Biochemist: The target is an Immunity protein 35 domain-containing protein from Hymenobacter.

Target sequence: MLTKQEARRVAQTALAVIQEMPGNADLGLVLIGPLATESDLAWVFPFNTSEYVQTGNVGAMAVGVGPILVNRATGVPFVAPPMPLEHLLAQYAASNGEPYNWF

Starting binder: MERLLKKIVLEGGEVMTIKELLEILKELGFNPDGVQVYEGDEENPDPTGPVLRISDENNRYIIEFYEDPEKPPVAVITIEETPLNTVVTIYRVQ

The predicted pose of the binder on its target:
């Protein structure tokens, strides 16, 4: 099973891909390390803009984003949709940590 | 009841900031200047200006916009997922 540090590296790589999307180029996205949590199937890594995280500037707060999940067994990342964490984890578990069949 | 004002479709992974949401609210005729943001039942100890309240309902996030925090919200914003994208929908509350 992946450690938190191993999963964080995977999450950082996934975040870099999101960061490079054309609409996101100017935002400076970061994982929120203190908010990272462990669940049965995945490590959960919330993220937001660096400006919001560092300064509390509410205008820079990203809305409509979900956390990055990293499967503890496989190490496969999933950029989650924006939904409440309890519901997100229940759907993730219902898909056996393979959310590409989510819909 | 609620009247649909605008629907915004975000490609998977696209991010919307509060500043962008406030700019859209201004374009729709609301006045969000000086807005404060709260989550769920979080107390607003100084309710002197507009408020955005972020909460959850049934598998989606709800954002309520109050021009006067002692009155009902004047707009509701929903954030919902689909297989391909995130849909942000803005309603006027009657």
């Amino acid at each position: 099973m992946l450690t938190k540090q191993e999963a964080r590296r995977v999450a950082q790589t996934a975040l870099a891909v999101i960061q490079e999307m054309p609409g996101n180029a100017d935002l400076g996205l970061v994982l929120i390390g203190p908010l990272a949590t462990e669940s049965d199937l995945a490590w959960v890594f919330p993220f937001n803009t660096s400006e919001y995280v560092q300064t509390g500037n509410v205008g820079a707060m990203a809305v409509g984003v979900g956390p990055i999940l990293v499967n503890r067994a496989t190490g496969v990342p999933f950029v989650a949709p924006p939904m409440p964490l309890e519901h997100l984890l229940a759907q993730y578990a219902a898909s056996n940590g393979e959310p590409y069949n989510w819909f | 009841m609620e009247r649909l004002l605008k629907k915004i479709v975000l490609e998977g992974g696209e991010v919307m900031t509060i500043k962008e949401l406030l700019e859209i609210l201004k374009e729709l005729g609301f006045n969000p200047d000086g807005v404060q943001v709260y989550e769920g039942d979080e107390e607003n100890p100084d309710p002197t200006g507009p408020v955005l309240r972020i909460s959850d309902e049934n598998n989606r996030y709800i954002i309520e916009f109050y021009e006067d925090p002692e009155k009902p919200p004047v707009a509701v914003i929903t954030i919902e997922e689909t297989p391909l994208n995130t849909v942000v929908t803005i309603y006027r509350v009657q």

Structural biologist: All structures and binding effects here are computed, and none has been tested experimentally.

Biochemist: The first round changes binder isoleucine 18 to tyrosine. In the first helix, it touches target Val58, Gly59, Met61 and Val63. Would that hurt the binder's grip?

Structural biologist: No, predicted binding holds steady, and the starting design remains the parent. Tyrosine keeps the backbone hydrogen bond to target Met61 and lies against Met61, Ala62 and Val63, apparently an even trade.

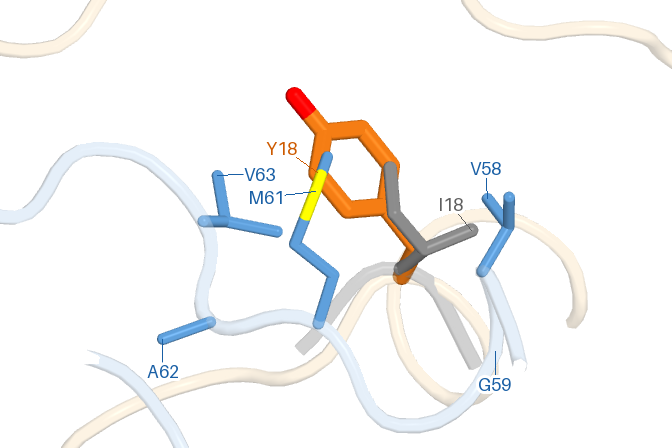
Binder isoleucine 18 (gray) to tyrosine (orange), with target Val58, Gly59, Met61, Ala62 and Val63 in blue. Here and below, any dashes link polar atoms that lie close in one sampled model; only those that persist from model to model count as bonds in the text.

Biochemist: The binder's loop residue Val15 contacts target Asn24, Leu27, Ala62 and Val65. Would you expect valine 15 to serine to destabilise the complex?

Structural biologist: No, modelled stability is about the same, so valine stays. Serine loses the packing but keeps the backbone hydrogen bond to target Asn24. New contacts from binder Glu14 to target Met21 and Gly23 may compensate.

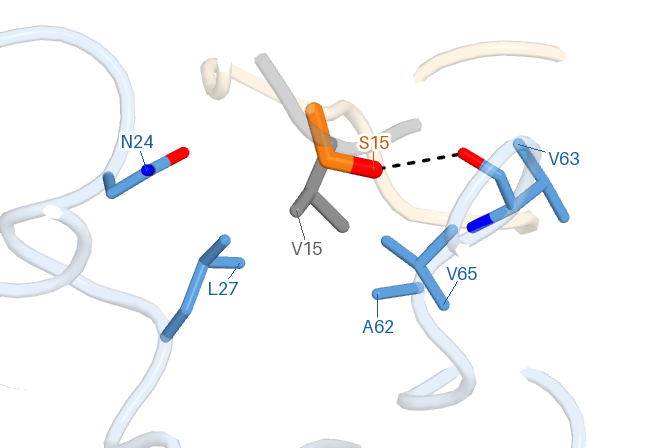
Binder valine 15 to serine, near target Asn24, Leu27, Ala62 and Val65.

Biochemist: Binder Met16 rests against target Val63, and their backbones hydrogen-bond. Would methionine 16 to isoleucine compromise the hold?

Structural biologist: Unlikely; the hold is predicted to tighten, and this becomes the parent. The backbone bond survives without the side-chain contact, and binder Glu14 gains a hydrogen bond to the backbone of target Gly23. Isoleucine branches at its beta carbon, which may favor the extended shape needed for backbone pairing.

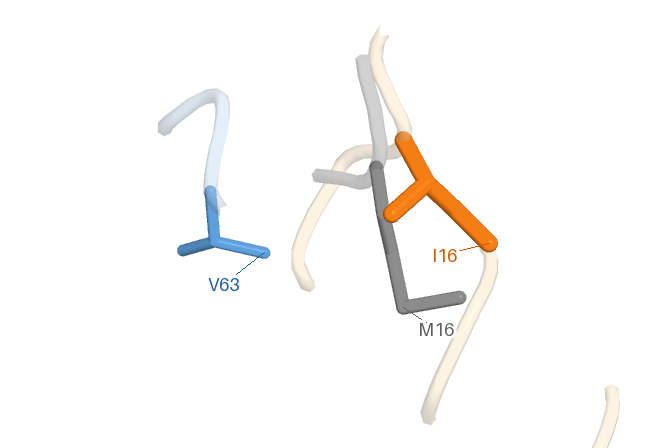
Binder methionine 16 to isoleucine, beside target Val63.

Biochemist: In this parent, Ile18 touches target Gly59 and Val63 and pairs with the Met61 backbone. Would isoleucine 18 to tyrosine hurt the grip here?

Structural biologist: Yes, predicted binding is far weaker, so isoleucine stays. No reliable bound arrangement emerges to explain why. The same mutation is tolerated alongside binder Met16, so its effect seems to depend on its neighbours.

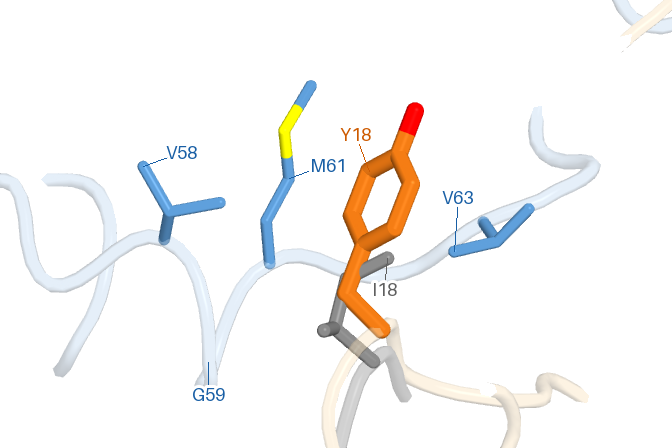
Binder isoleucine 18 to tyrosine, with target Val58, Gly59, Met61 and Val63.

Biochemist: Binder Ile16 meets target Val63 only through the backbone. Would isoleucine 16 to alanine destabilise the complex?

Structural biologist: Yes, the modelled complex is less stable, and alanine is dropped. The backbone bond persists and binder Pro83 gains contact with target Phe103, but alanine probably does less to keep the loop extended.

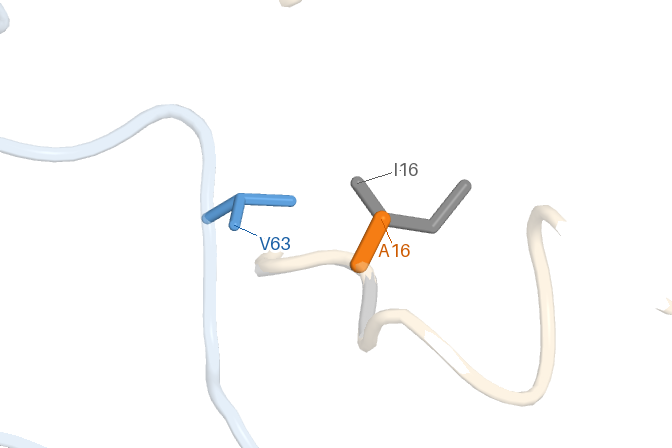
Binder isoleucine 16 to alanine, beside target Val63.

Biochemist: On the binder's fifth strand, Ile79 touches target Val63 and Gly64. Would isoleucine 79 to tyrosine compromise the hold?

Structural biologist: Yes, a looser hold is expected, so the parent stands. Tyrosine keeps both contacts and adds target Pro82, while binder Tyr61 loses target Val63. The larger ring may disturb neighbouring packing.

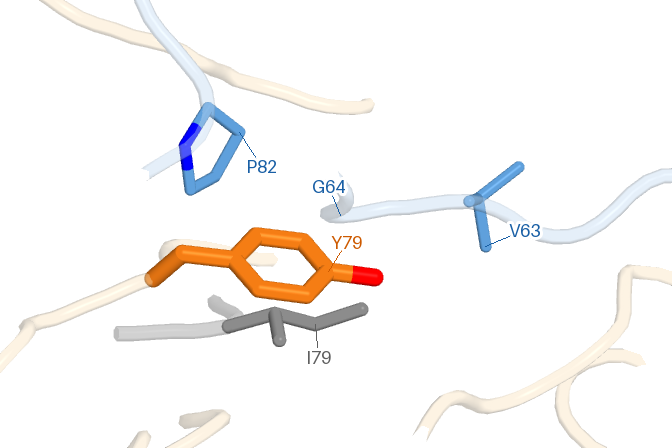
Binder isoleucine 79 to tyrosine, with target Val63, Gly64 and Pro82.

Biochemist: Leu21, in the binder's first helix, only grazes target Val63. Would leucine 21 to arginine hurt the grip?

Structural biologist: Yes, predicted binding falls sharply, and leucine is retained. The binder can no longer be placed with confidence. Leucine may support the helix through hydrophobic packing that a charged side chain disrupts.

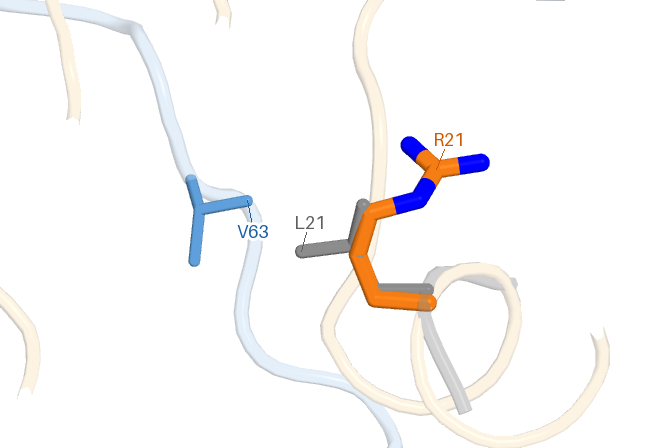
Binder leucine 21 to arginine, with target Val63.

Biochemist: Back at binder Ile16, backbone partner of target Val63, would isoleucine 16 to leucine destabilise the complex?

Structural biologist: Yes, computed stability drops, so isoleucine stays. Leucine keeps the bond and adds packing against target Val63. Since the two residues are isomers, the position of the branch probably matters more than size.

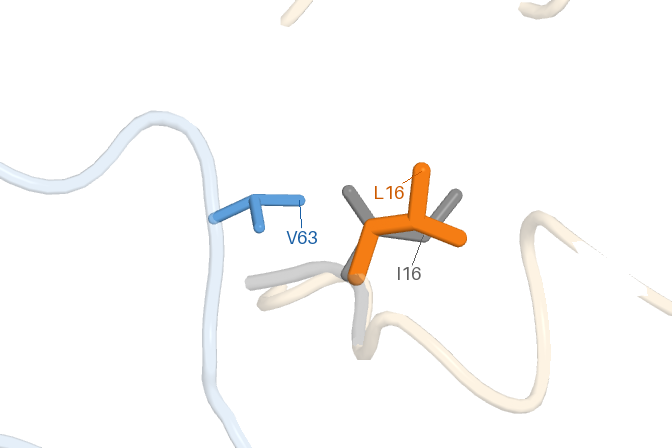
Binder isoleucine 16 to leucine, beside target Val63.

Biochemist: Glu81, on the binder's fifth strand, touches target Pro82 and Trp102. Would glutamate 81 to tryptophan compromise the hold?

Structural biologist: Unlikely; the predicted hold is similar, and the parent is unchanged. Tryptophan meets target Pro81, Pro82 and Phe103 but loses Trp102. Its bulk may offset the benefit of covering this nonpolar patch.

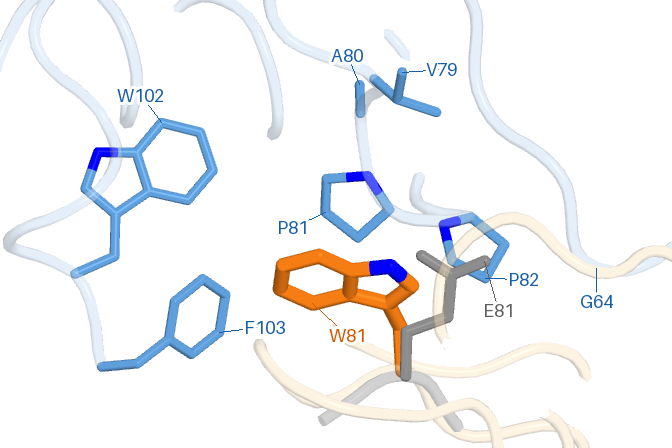
Binder glutamate 81 to tryptophan, near target Pro81, Pro82, Trp102 and Phe103.

Biochemist: Glu11, on the binder's first strand, just brushes target Met21. Would glutamate 11 to methionine hurt the grip?

Structural biologist: No, binding is expected to hold steady, and glutamate stays. Methionine makes equally marginal contact, so this position probably lies too far out to contribute much.

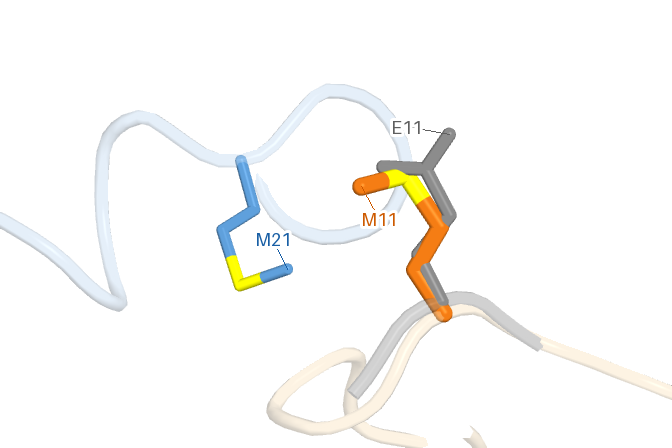
Binder glutamate 11 to methionine, with target Met21.

Biochemist: Would isoleucine 16 to tryptophan, where the binder's backbone pairs with target Val63, destabilise the complex?

Structural biologist: Yes, modelled stability falls, and the mutation is set aside. The pairing remains, but binder Glu14 loses its contacts with target Gly23. Like methionine, alanine and leucine, tryptophan lacks the beta branch that seems to help here.

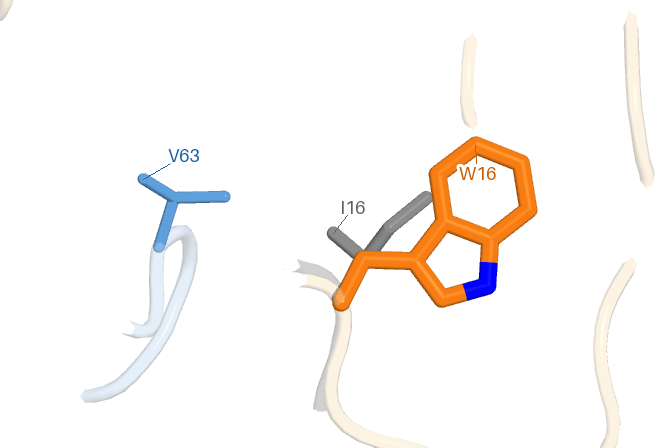
Binder isoleucine 16 to tryptophan, beside target Val63.

Biochemist: Asp56, on the binder's third strand, lies against target Met83 and Pro84. Would aspartate 56 to glutamate compromise the hold?

Structural biologist: Unlikely; a tighter hold is predicted, and Glu56 joins Ile16 in the parent. It now touches target Pro82 and Met83, while binder Val15 gains target Val63. The charge is unchanged, so the extra methylene probably allows a better fit against this loop.

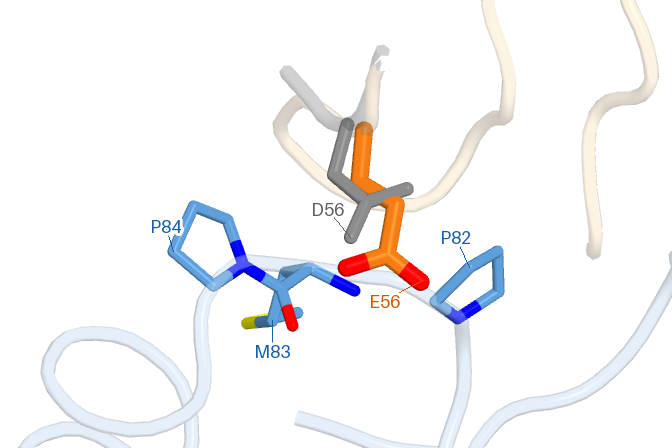
Binder aspartate 56 to glutamate, with target Pro82, Met83 and Pro84.

Biochemist: Binder Val15 now touches target Ala62 and Val63. Would valine 15 to tyrosine hurt the grip?

Structural biologist: Yes, predicted binding weakens, so valine stays. The backbone bond to target Asn24 remains, but the packing moves to Leu27, Leu29, Phe47, Gly64 and Val65. Binder Glu81 loses target Gly64 and Val65, suggesting that the ring crowds it out.

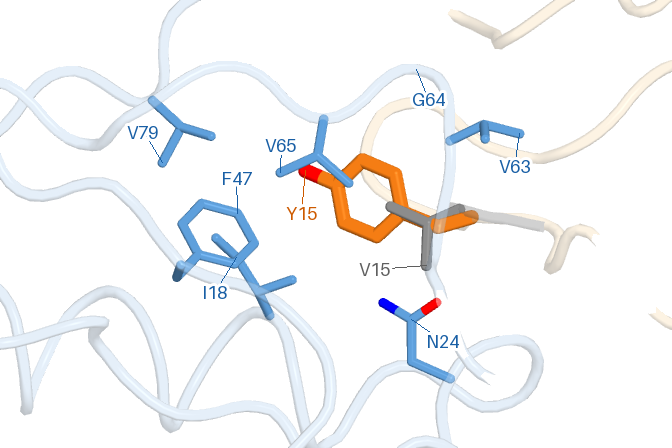
Binder valine 15 to tyrosine, near target Asn24, Phe47, Val63, Gly64 and Val65.

Biochemist: Glu57, on the binder's third strand, hardly reaches target Pro82, Met83 and Pro84. Would glutamate 57 to valine destabilise the complex?

Structural biologist: Yes, lower stability is predicted, and the parent stands. Valine finds no lasting target contact, and binder Glu56 loses target Pro82. The effect may be indirect, through the binder's local shape or charge.

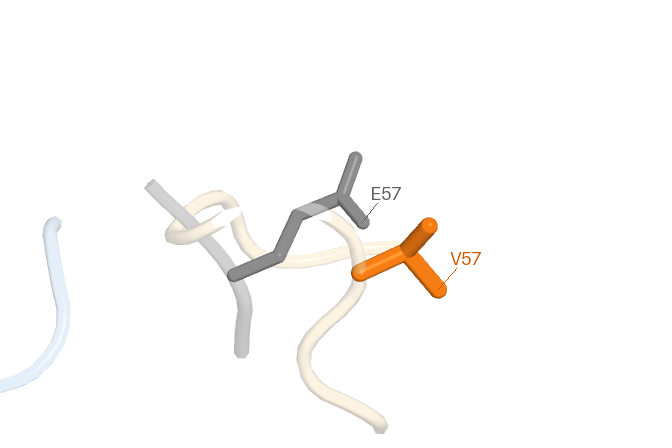
Binder glutamate 57 to valine, with the old binder laid onto the new pose and no target residue close enough to draw.

Biochemist: Binder Glu81 currently touches target Gly64, Val65 and Pro82. Would glutamate 81 to valine compromise the hold?

Structural biologist: Unlikely; the modelled hold tightens, and Val81 enters the parent. It contacts target Gly64, Pro81, Pro82 and Trp102, although binder Arg60 loses a backbone bond to target Pro82. A compact, strand-favoring hydrophobic residue probably suits this patch better than a charge.

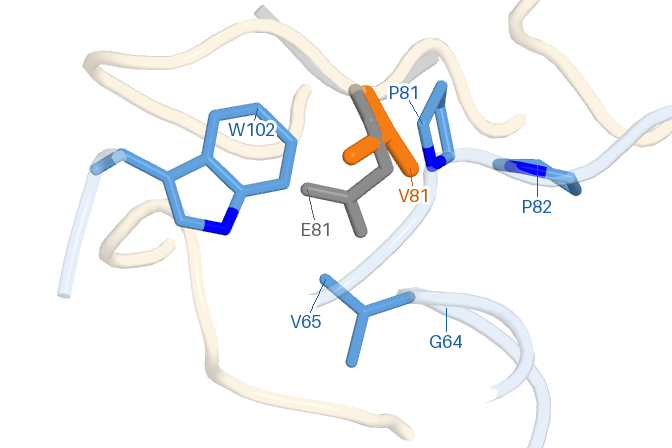
Binder glutamate 81 to valine, with target Gly64, Val65, Pro81, Pro82 and Trp102.

Biochemist: Lys19, in the binder's first helix, touches target Gly59 and shares a backbone bond with it. Would lysine 19 to threonine hurt the grip?

Structural biologist: No, predicted binding is about level, and lysine stays. Threonine keeps both interactions and adds a hydrogen bond to that glycine's backbone. The original backbone pairing seems to be what counts.

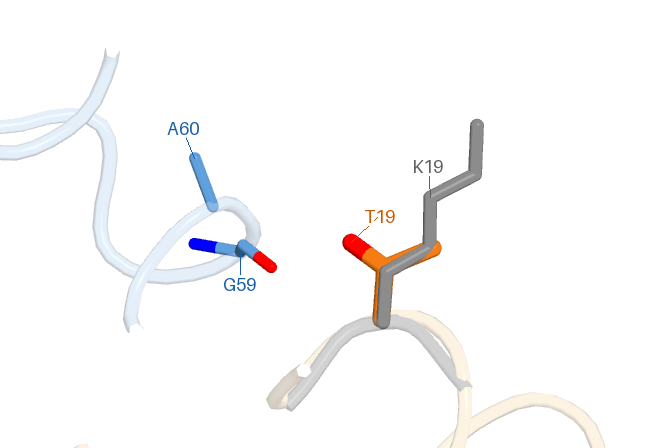
Binder lysine 19 to threonine, with target Gly59 and Ala60.

Biochemist: Binder Val81 sits among target Gly64, Pro81, Pro82 and Trp102. Would valine 81 to proline destabilise the complex?

Structural biologist: Yes, computed stability declines, so valine is kept. Proline touches only target Pro81 and Met83, and binder Asn59 loses its backbone bond to target Pro82. Proline's constrained backbone probably distorts the strand.

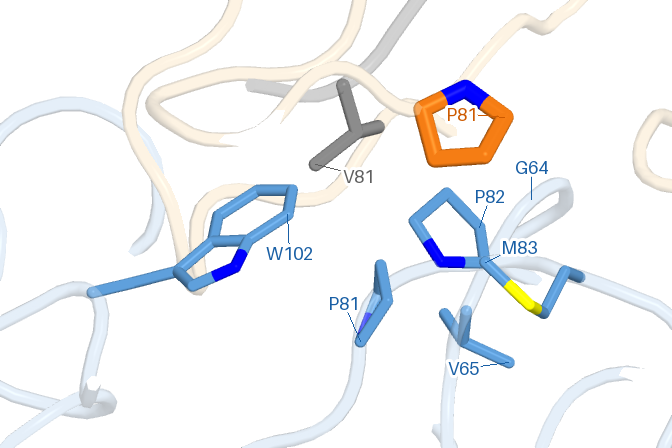
Binder valine 81 to proline, near target Gly64, Pro81, Pro82, Met83 and Trp102.

Biochemist: Binder Glu57 still only skims target Pro82, Met83 and Pro84. Would glutamate 57 to arginine compromise the hold?

Structural biologist: Yes, the predicted hold is far weaker, and glutamate stays. Arginine has no stable target partner, and the bond between binder Asn59 and target Pro82 disappears. Removing the negative charge hurts and reversing it hurts greatly, which suggests an electrostatic role, though the contacts don't establish one.

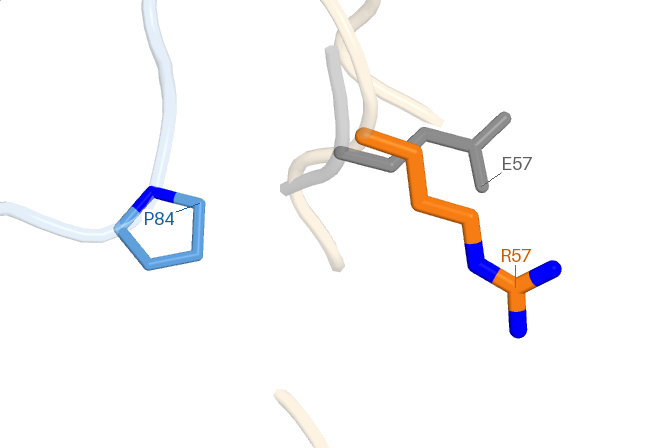
Binder glutamate 57 to arginine, with target Pro84.

Biochemist: Binder Val15 lies against target Ala62, Val63 and Gly64. Would valine 15 to tryptophan hurt the grip?

Structural biologist: Yes, binding is expected to weaken greatly, so the parent stands. Tryptophan contacts target Ile18, Asn24, Leu29, Phe47, Gly64 and Val65, and hydrogen-bonds to the Gly64 backbone. Like tyrosine, it gives up target Ala62 and Val63, so accommodating a large ring may strain the loop's fit.

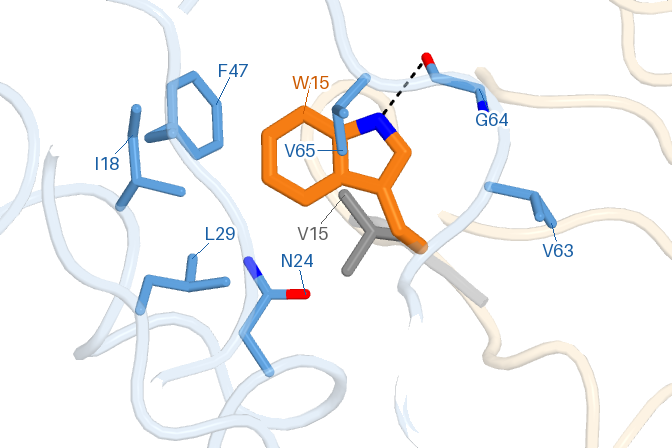
Binder valine 15 to tryptophan, near target Ile18, Asn24, Leu29, Phe47, Gly64 and Val65.

Biochemist: Which design comes out best overall?

Structural biologist: The one combining methionine 16 to isoleucine, aspartate 56 to glutamate and glutamate 81 to valine. It is predicted to bind far better than the start, with a confidently modelled interface.

Final binder: MERLLKKIVLEGGEVITIKELLEILKELGFNPDGVQVYEGDEENPDPTGPVLRISEENNRYIIEFYEDPEKPPVAVITIEVTPLNTVVTIYRVQ

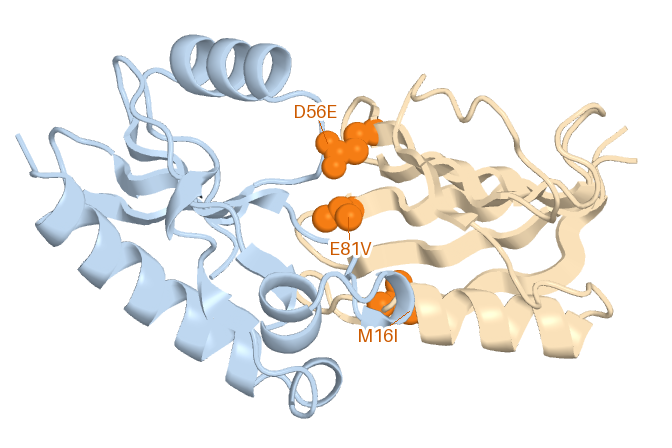
The final complex, with the target pale blue, the binder pale orange and the changed side chains Ile16, Glu56 and Val81 as orange spheres.

Biochemist: What does this target want from a binder?

Structural biologist: The predictions favor backbone hydrogen bonds supported by compact side chains. Binder Ile16, Ile18 and Lys19 pair with target Val63, Met61 and Gly59 respectively, while the backbones of binder Gly13 and Val15 bond to target Asn24. In the binder, position 16 does best with beta-branched isoleucine, 15 with something small, and 18 most dependably with isoleucine; 19 accepts lysine or threonine.

Around target Pro81, Pro82, Met83 and Trp102, they favor valine at binder position 81 and glutamate at 56, with binder Asn59 bonded to the target Pro82 backbone. Binder Tyr61 and Ile79 cover target Val63 nearby.

They disfavor aromatic rings at binder positions 15, 16 and 79, tyrosine at 18 once Ile16 is present, and proline at 81. They also favor keeping binder Leu21 and Glu57, although both scarcely touch the target. A side chain that reaches more of this target often still lowers predicted binding.